User: The target is Arabidopsis thaliana Protein BPS1, chloroplastic (BPS1).

Target sequence: ASSISKLVPKEKSDILTVSWMKQAMESLCETHNGIKTLITDLELPVSDWEDKWVDVYLDISVKLLDLCNAFSSELTRLNQGHLLLQFALHNLEANSPQNLSKAQSSLDSWKQHIVSKNPRIENCRAILSSLVQTLNLPKVKNSAKGKVLMRALYGVKVKTLYISGVFAAAFSGSSQNLMYLTVSNELPWAQSFMEVQNTMNAEIKNIFLSDGLTVLKELEAVASGVKKLYPAIQQGSIDPISLQPLKDSVTELSNGIDLVSKEVDCFFKILLSGRDTLLENLRSMGASTLQATSPKKAAGKNYRGF

Starting nanobody, numbered sequentially: EVQLVESGGGLVQPGGSLRLSCAASGFTFSSYWMSWVRQAPGKGLEWVATIKQDGSEKDYVDSVKGRFTISRDNAKKSLYLQMNSLRAEDTAVYYCARVPDWSGWFDYRGQGTLVTVSS

Co-folded model of the target and the binder:
């Protein structure tokens, strides 16, 4: 089945939502866990891997961990902005002239906060560009299991790069981070991926053309609610019932950020676990090789580690 | 450099009390508003209480009013949070935060102290 086509939401306007980002990250977690299972099921020990495969895997995993750290940094930054919204709503409910002044100041600070740049997100472009430069389907000699593994890793890299590019674009507010990947025609899923990419990129570009403060739907809903309240704040009177829509959108944003953060943390742990397993296997291979060739040295080398 | 070190957290039964402390250094403590913020497991940060530089003005999130009291001792460069009538939903990591002004936004926070309210 085409797990890539599941990334396209029923409504095109739902592409740059925090809810979609949660689902996309869940999909990455499932995909990367599937690779771990495939490696186990193929019974293809690391000793049988070509040296190039190990280097490719380790390089990709480090860069993906760096991307996860950048995404977590931005989600933390957005979560810190939530404090300004909480404080503003508290003061709007109190509704005195002093409280309204405090609320307006907090809302002004929030607006400046959400449009500011996160250097770690800005750096994602370099990381993604580096990964794209090494995106290729390697030729595998004399190994049916190796061919299956390399094709699976290629597909995982393509999906991960595309989703990561969408995240970077959403967080940066710039379509410059969108990926336009060209994939190998040999793979049966290649045409389906190209159709998903074209569809999603076209809609994402339309969203970037809008006049909103931000491109994330839940964040823009809060910004819109804030904008609607400014005239009443300036007039010095807030109807408490009129606050409920803003309160609802702030809650929805906060819950969504919490859920995406959890999935990014899950993805980080999956990547780290896979990397640790490979490194452990490489150490075992090295230790086994040393034991097999040097019995005298092994007997005397409770020197090792000294 | 700016350091904020929280202490006083622990495990307590519902209805119990804890007193949190925060030791400040590396800045003129008496020149800043201070806040307590908290983070429940799996949740974002929540503002709890704020106190003015001289202690003359205090504000609290509605869920803790009447139960929590923020205070400060500028001579000791210390911030406190007295937490009474604790509830399960008060379980969180509590952070001491320096606030440049009354806006609720902080520029520095400590490592936090864990409060667990559980029978």
């Amino acid at each position: 089945a085409s797990s890539i086509s599941k990334l396209v939401p029923k409504e095109k306007s739902d592409i740059l939502t925090v809810s979609w980002m949660k689902q996309a990250m869940e999909s990455l977690c499932e995909t990367h866990n599937g690779i771990k299972t495939l490696i186990t099921d193929l019974e293809l020990p690391v000793s049988d891997w070509e040296d190039k495969w190990v280097d490719v895997y380790l390089d990709i995993s480090v860069k993906l961990l760096d991307l996860c750290n950048a995404f977590s940094s931005e989600l933390t930054r957005l979560n810190q902005g939530h404090l300004l919204l909480q404080f503003a709503l508290h003061n709007l409910e109190a509704n005195s002239p002093q409280n309204l002044s405090k609320a307006q100041s907090s809302l002004d600070s929030w607006k400046q906060h959400i449009v500011s740049k996160n250097p770690r997100i800005e750096n994602c472009r370099a990381i993604l560009s580096s990964l794209v430069q090494t995106l290729n389907l390697p030729k595998v000699k004399n190994s049916a299991k190796g061919k299956v593994l390399m094709r699976a890793l290629y597909g995982v890299k393509v999906k991960t790069l595309y989703i990561s590019g969408v995240f970077a674009a959403a967080f940066s507010g710039s379509s410059q981070n969108l990926m336009y990947l060209t994939v190998s025609n040999e793979l049966p899923w290649a045409q389906s991926f190209m159709e998903v990419q074209n569809t999603m990129n076209a809609e994402i570009k339309n969203i970037f053309l809008s006049d909103g403060l931000t491109v994330l739907k839940e964040l823009e809903a809060v910004a819109s609610g804030v904008k609607k309240l400014y005239p009443a704040i300036q007039q010095g009177s807030i109807d408490p019932i009129s606050l409920q829509p803003l309160k609802d959108s702030v809650t929805e944003l906060s819950n969504g950020i919490d859920l995406v953060s959890k999935e990014v943390d899950c993805f980080f742990k999956i990547l780290l676990s896979g990397r640790d397993t490979l490194l452990e296997n490489l150490r075992s291979m090295g230790a086994s090789t040393l034991q097999a060739t040097s019995p005298k040295k092994a007997a005397g080398k409770n020197y090792r580690g000294f | 450099e700016v350091q904020l070190v929280e202490s006083g957290g622990g495990l307590v039964q519902p209805g119990g009390s804890l007193r949190l402390s925060c030791a400040a250094s590396g800045f003129t403590f008496s020149s800043y508003w201070m806040s307590w913020v908290r983070q429940a497991p799996g949740k974002g940060l929540e503002w709890v209480a704020t106190i003015k530089q001289d202690g003359s003005e205090k504000d609290y999130v509605d869920s803790v009013k009447g139960r929590f009291t923020i205070s400060r001792d500028n001579a000791k460069k210390s911030l406190y949070l007295q937490m009474n009538s604790l509830r399960a939903e008060d379980t969180a990591v509590y952070y001491c935060a320096r606030v440049p002004d009354w806006s609720g936004w902080f520029d520095y926070r400590g490592q936090g102290t864990l409060v667990t309210v559980s029978s």

Expert: All structures and effects discussed here come from computation, not experiment.

User: What does G104L do in the binder's CDR3?

Expert: G104 grazes target L83 and F87. With leucine, predicted binding is slightly weaker. The new side chain rests against F87, but that contact may not repay the loss of glycine's compactness or flexibility. The start remains the working design.

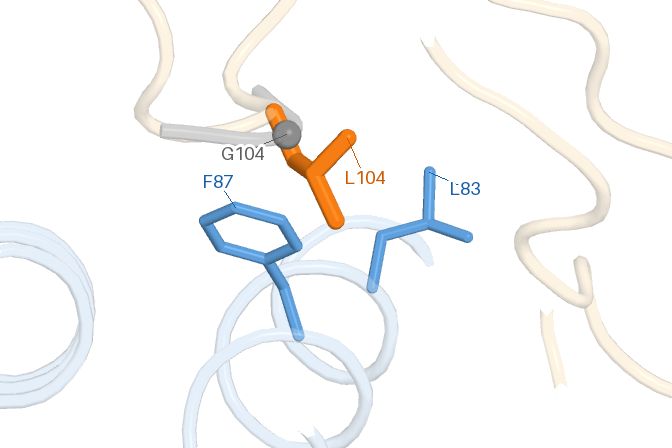
G104L is shown with target L83 and F87, with the old side chain gray, the new one orange and target residues blue. In every panel, a dashed line is a polar contact in that particular model; the text counts only contacts that most of the models share.

User: What about V99L/G104A?

Expert: V99, also in CDR3, has no stable target contact, while G104 lies at the edge of target L83 and F87. Computed binding goes down slightly, so neither substitution is kept. Binder L99 stays off the target, and A104 meets target F87. Even a methyl group may be unwelcome at 104, though this pair alone cannot establish that.

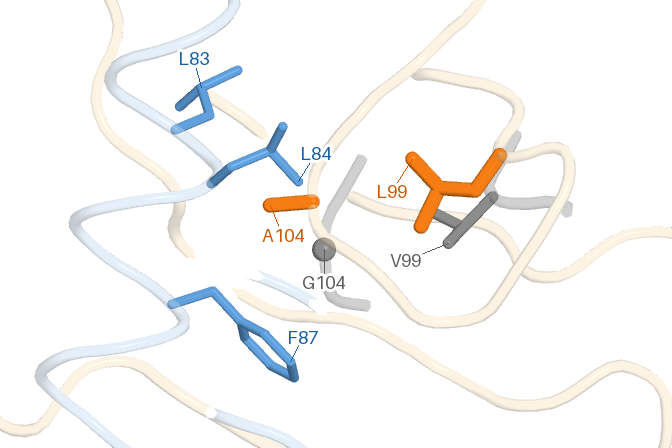
V99L/G104A is shown with target L83, L84 and F87.

User: And W102N?

Expert: This CDR3 tryptophan lies against target S101, K102 and S105. Predicted affinity is essentially unchanged, and W102 stays. Asparagine only skims target F87, K102 and S105, while binder L45 trades its backbone hydrogen bond to target Q86 for contact with Q80. The large ring seems dispensable.

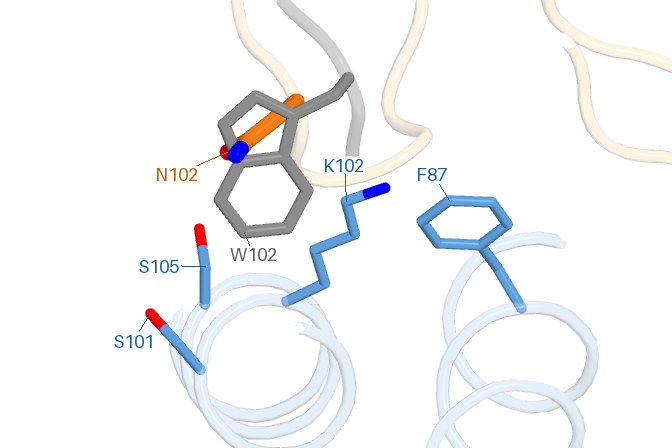
W102N is shown with target F87, S101, K102 and S105.

User: What does V99L do alone?

Expert: V99 makes no lasting target contact. Leucine is expected to help slightly, and it enters the working design. It also stays off the target, but binder F106 gains a backbone hydrogen bond to target Q80, suggesting an effect on loop shape. This points to G104A as the liability in the earlier pair.

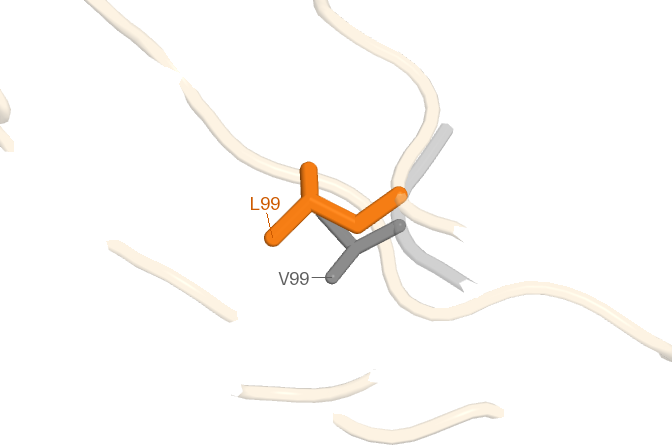
V99L is shown, with no target residue close enough to draw.

User: How about V61A/D62A/L99V?

Expert: Framework D62 sits near target E93, another negative charge, while V61 and L99 have no consistent target contact. Predicted binding is about the same, so the working design stands. None of the new residues engages the target, though binder W105 and F106 now touch target F306. Any relief of repulsion might be offset by the other substitutions.

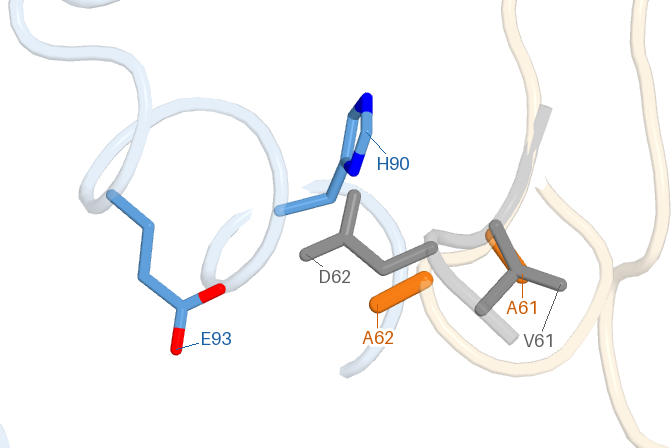
V61A and D62A are shown with target H90 and E93.

User: What happens with W102L/S103M/F106M in CDR3?

Expert: W102 contacts target K102 and S105, and the S103 backbone hydrogen-bonds to target S106. F106 covers target Q80 and L83, with its backbone bonded to Q80. This design is predicted to bind more weakly and is set aside. L102 now meets target L83 and L84, M103 brushes target H113 and S116, and M106 retains only packing against target Q80. Despite new contacts elsewhere, backbone hydrogen bonds from binder G44 and L45 to target D258 and Q86 disappear. Flexible aliphatic chains may seat the loop less well than rings, but no single substitution can be blamed.

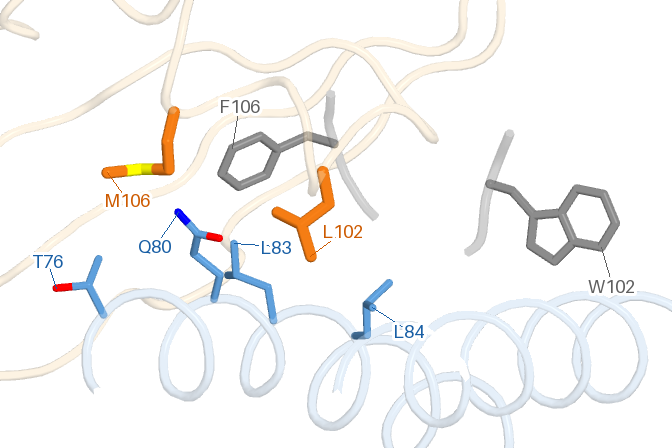
W102L and F106M are shown with target T76, Q80, L83 and L84, with the old binder overlaid on the new pose.

User: And S35H/T50N/K52N/L99G?

Expert: These positions span all three CDRs, and none steadily touches the target. Predicted affinity increases, making this the working design. N50 grazes target F87, while the others still make no stable contact. Binder E57 loses its salt bridge to target K102, and binder S103 its hydrogen bond to target S106. The contacts do not explain the gain, which belongs to the group as a whole.

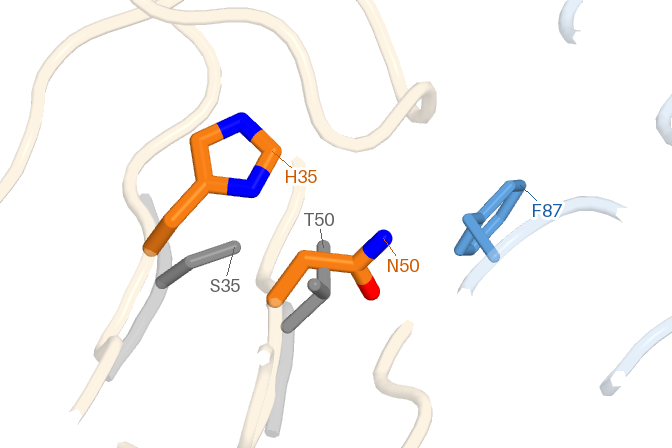
S35H and T50N are shown with target F87.

User: What does W105L/F106H do?

Expert: In CDR3, W105 spans target Q80, L84 and H113, and F106 sits against target Q80 and L83. Computed binding goes down sharply, so both are retained. Leucine reaches only L84, histidine scarcely meets Q80 and L83, and the backbone bond to Q80 is gone. Binder L45 also loses a backbone bond to target N79. This helical patch probably needs broad, hydrophobic rings.

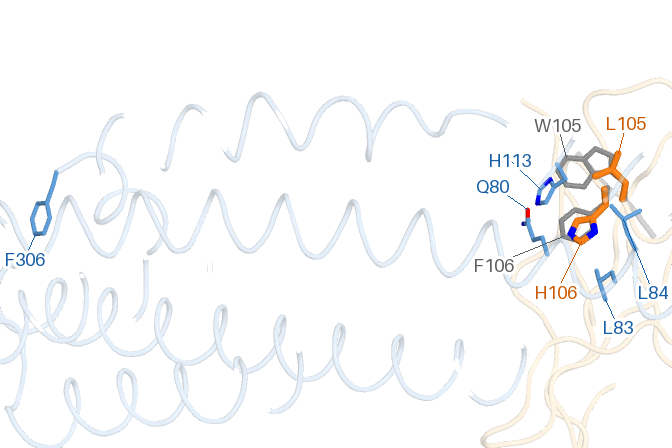
W105L/F106H is shown with target Q80, L83, L84, H113 and F306.

User: How does N50T/S103A fare?

Expert: N50 lightly touches target F87, and S103 skims target L84, F87 and S106. Predicted binding holds level, and the pair is not adopted. T50 leaves F87, while A103 keeps serine's faint contacts, suggesting the hydroxyl matters little. Binder E57 regains its salt bridge to target K102, but binder D59 loses packing against target H90, perhaps an even trade.

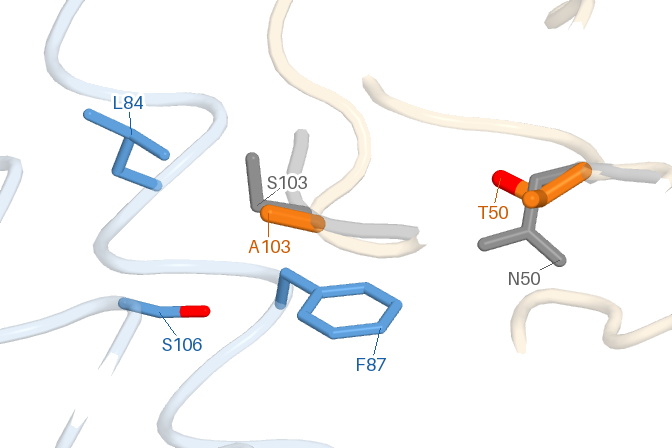
N50T/S103A is shown with target L84, F87 and S106.

User: And N50T/D62S?

Expert: N50 grazes target F87, and D62 lies near the like-charged target E93. The pair is predicted to bind more tightly and joins the working design. T50 makes no stable contact, S62 brushes target H90, and the salt bridge from binder E57 to target K102 returns. Since that bridge also returned with N50T/S103A, reduced repulsion plausibly contributes. However, D62S is not isolated here, and the design containing D62A showed no net gain.

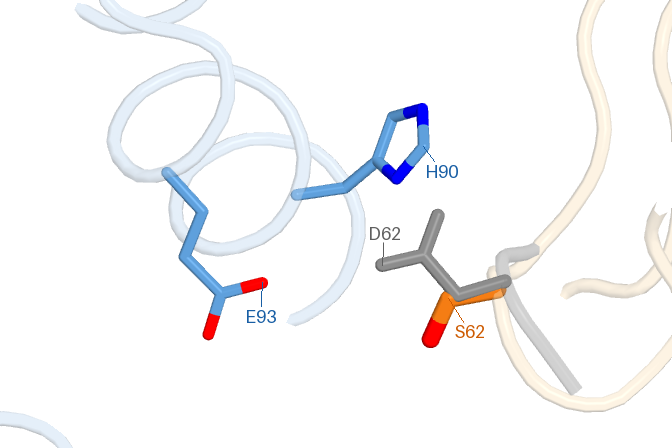
D62S is shown with target H90 and E93.

User: What about G104W?

Expert: G104 now has only a glancing contact with target L83. Predicted affinity decreases greatly, and glycine stays. The pose shifts as W104 takes over target Q80, L84 and H113, and binder W105 moves to target F87 and S105. Framework backbone bonds to target D258 and N79 break, as does the salt bridge to target K102. The extra ring apparently fits only by displacing other interactions.

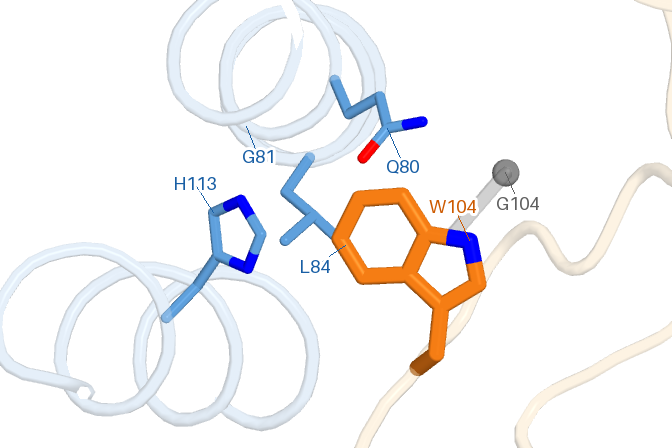
G104W is shown with target Q80, G81, L84 and H113, with the old binder overlaid on the new pose.

User: What does F106T do?

Expert: F106 rests on target Q80 and L83 and bonds to Q80 through its backbone. Predicted binding is far weaker, so the substitution is dropped. Threonine hardly reaches either residue. Binder S103 regains its bond to target S106, but binder G44 and L45 lose theirs to target D258 and N79, and L45 leaves target L83. The phenyl ring likely helps seat the neighboring framework too.

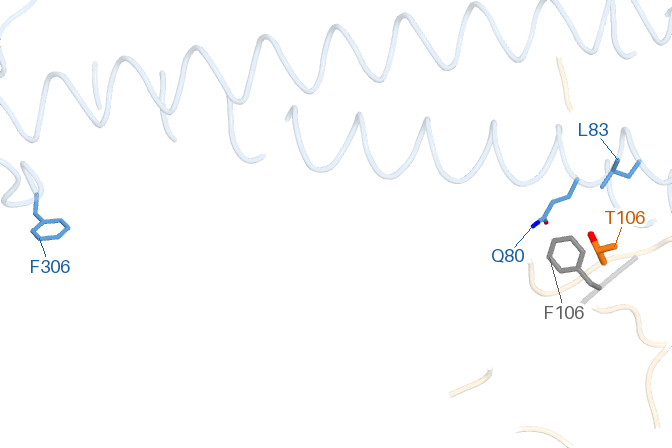
F106T is shown with target Q80, L83 and F306.

User: How about W33Y/S62A?

Expert: W33 in CDR1 has no persistent target contact, and S62 brushes target H90. Computed binding hardly moves, leaving the working design as it is. Neither new residue engages the target. Binder W105 gains a hydrogen bond to target H113, while the salt bridge to target K102 is lost. Being uncharged may matter more at 62 than having a hydroxyl.

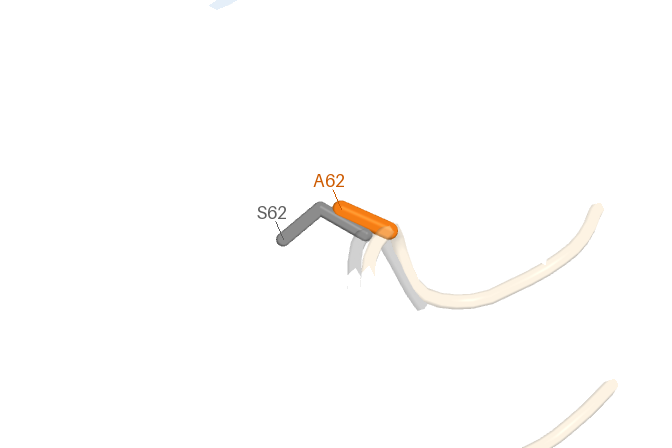
S62A is shown, with no target residue near enough to draw.

User: And S62A/D101Y?

Expert: S62 skims target H90, while D101 in CDR3 has no stable target contact. This pair is expected to hurt greatly and is not kept. Neither replacement contacts the target. Binder E57 and W102 pick up contacts, but binder W105 leaves target Q80 and H113, and binder F106 loses its bond to Q80. Because S62A was tolerated alongside W33Y, D101Y is the likelier cause, perhaps through distortion of CDR3.

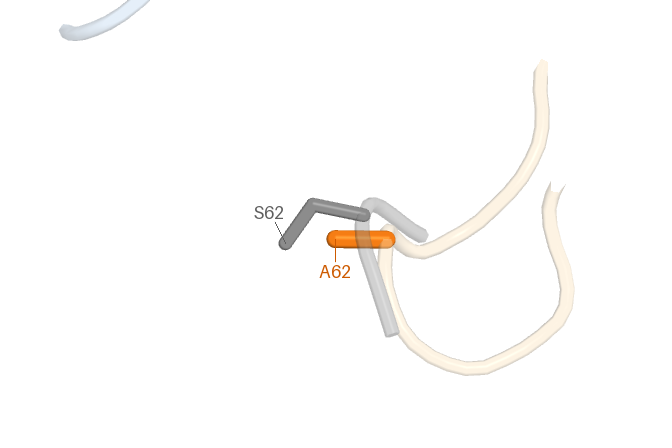
S62A is shown without target residues, as none is close enough.

User: Which design is best overall, and what does this target want?

Expert: The best carries S35H/K52N/D62S/V99G and is predicted to bind far more tightly than the start, with moderate confidence in the modelled interface.

Final sequence: EVQLVESGGGLVQPGGSLRLSCAASGFTFSSYWMHWVRQAPGKGLEWVATINQDGSEKDYVSSVKGRFTISRDNAKKSLYLQMNSLRAEDTAVYYCARGPDWSGWFDYRGQGTLVTVSS

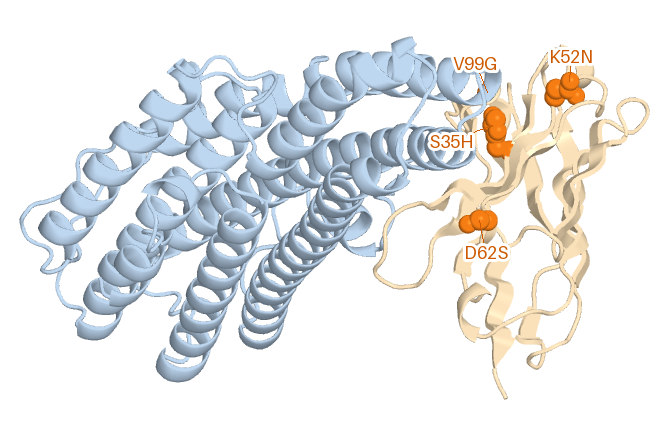
The final complex is shown with the target pale blue, the binder pale orange and side chains that differ from the start as orange spheres.

The predictions favor hydrophobic coverage of the target's helical surface. Binder F106 and W105 supply aromatic rings over target Q80, L83, L84 and H113, with the clearest evidence for F106. Framework V37 and L45 meet target L83, and framework W47 covers target F87 and H90. Framework backbone bonds reach target N79, Q86 and D258, while binder E57 and D59 pair with target K102 and H90, although none of these binder positions was varied.

Within the binder, the predictions also favor glycine at 104, probably aspartate at 101, and a small, uncharged residue at 62, whereas 102 and 103 tolerate some change. They argue against bulk at 104, small polar replacements for F106, and assuming that a loop residue without target contacts is free to change.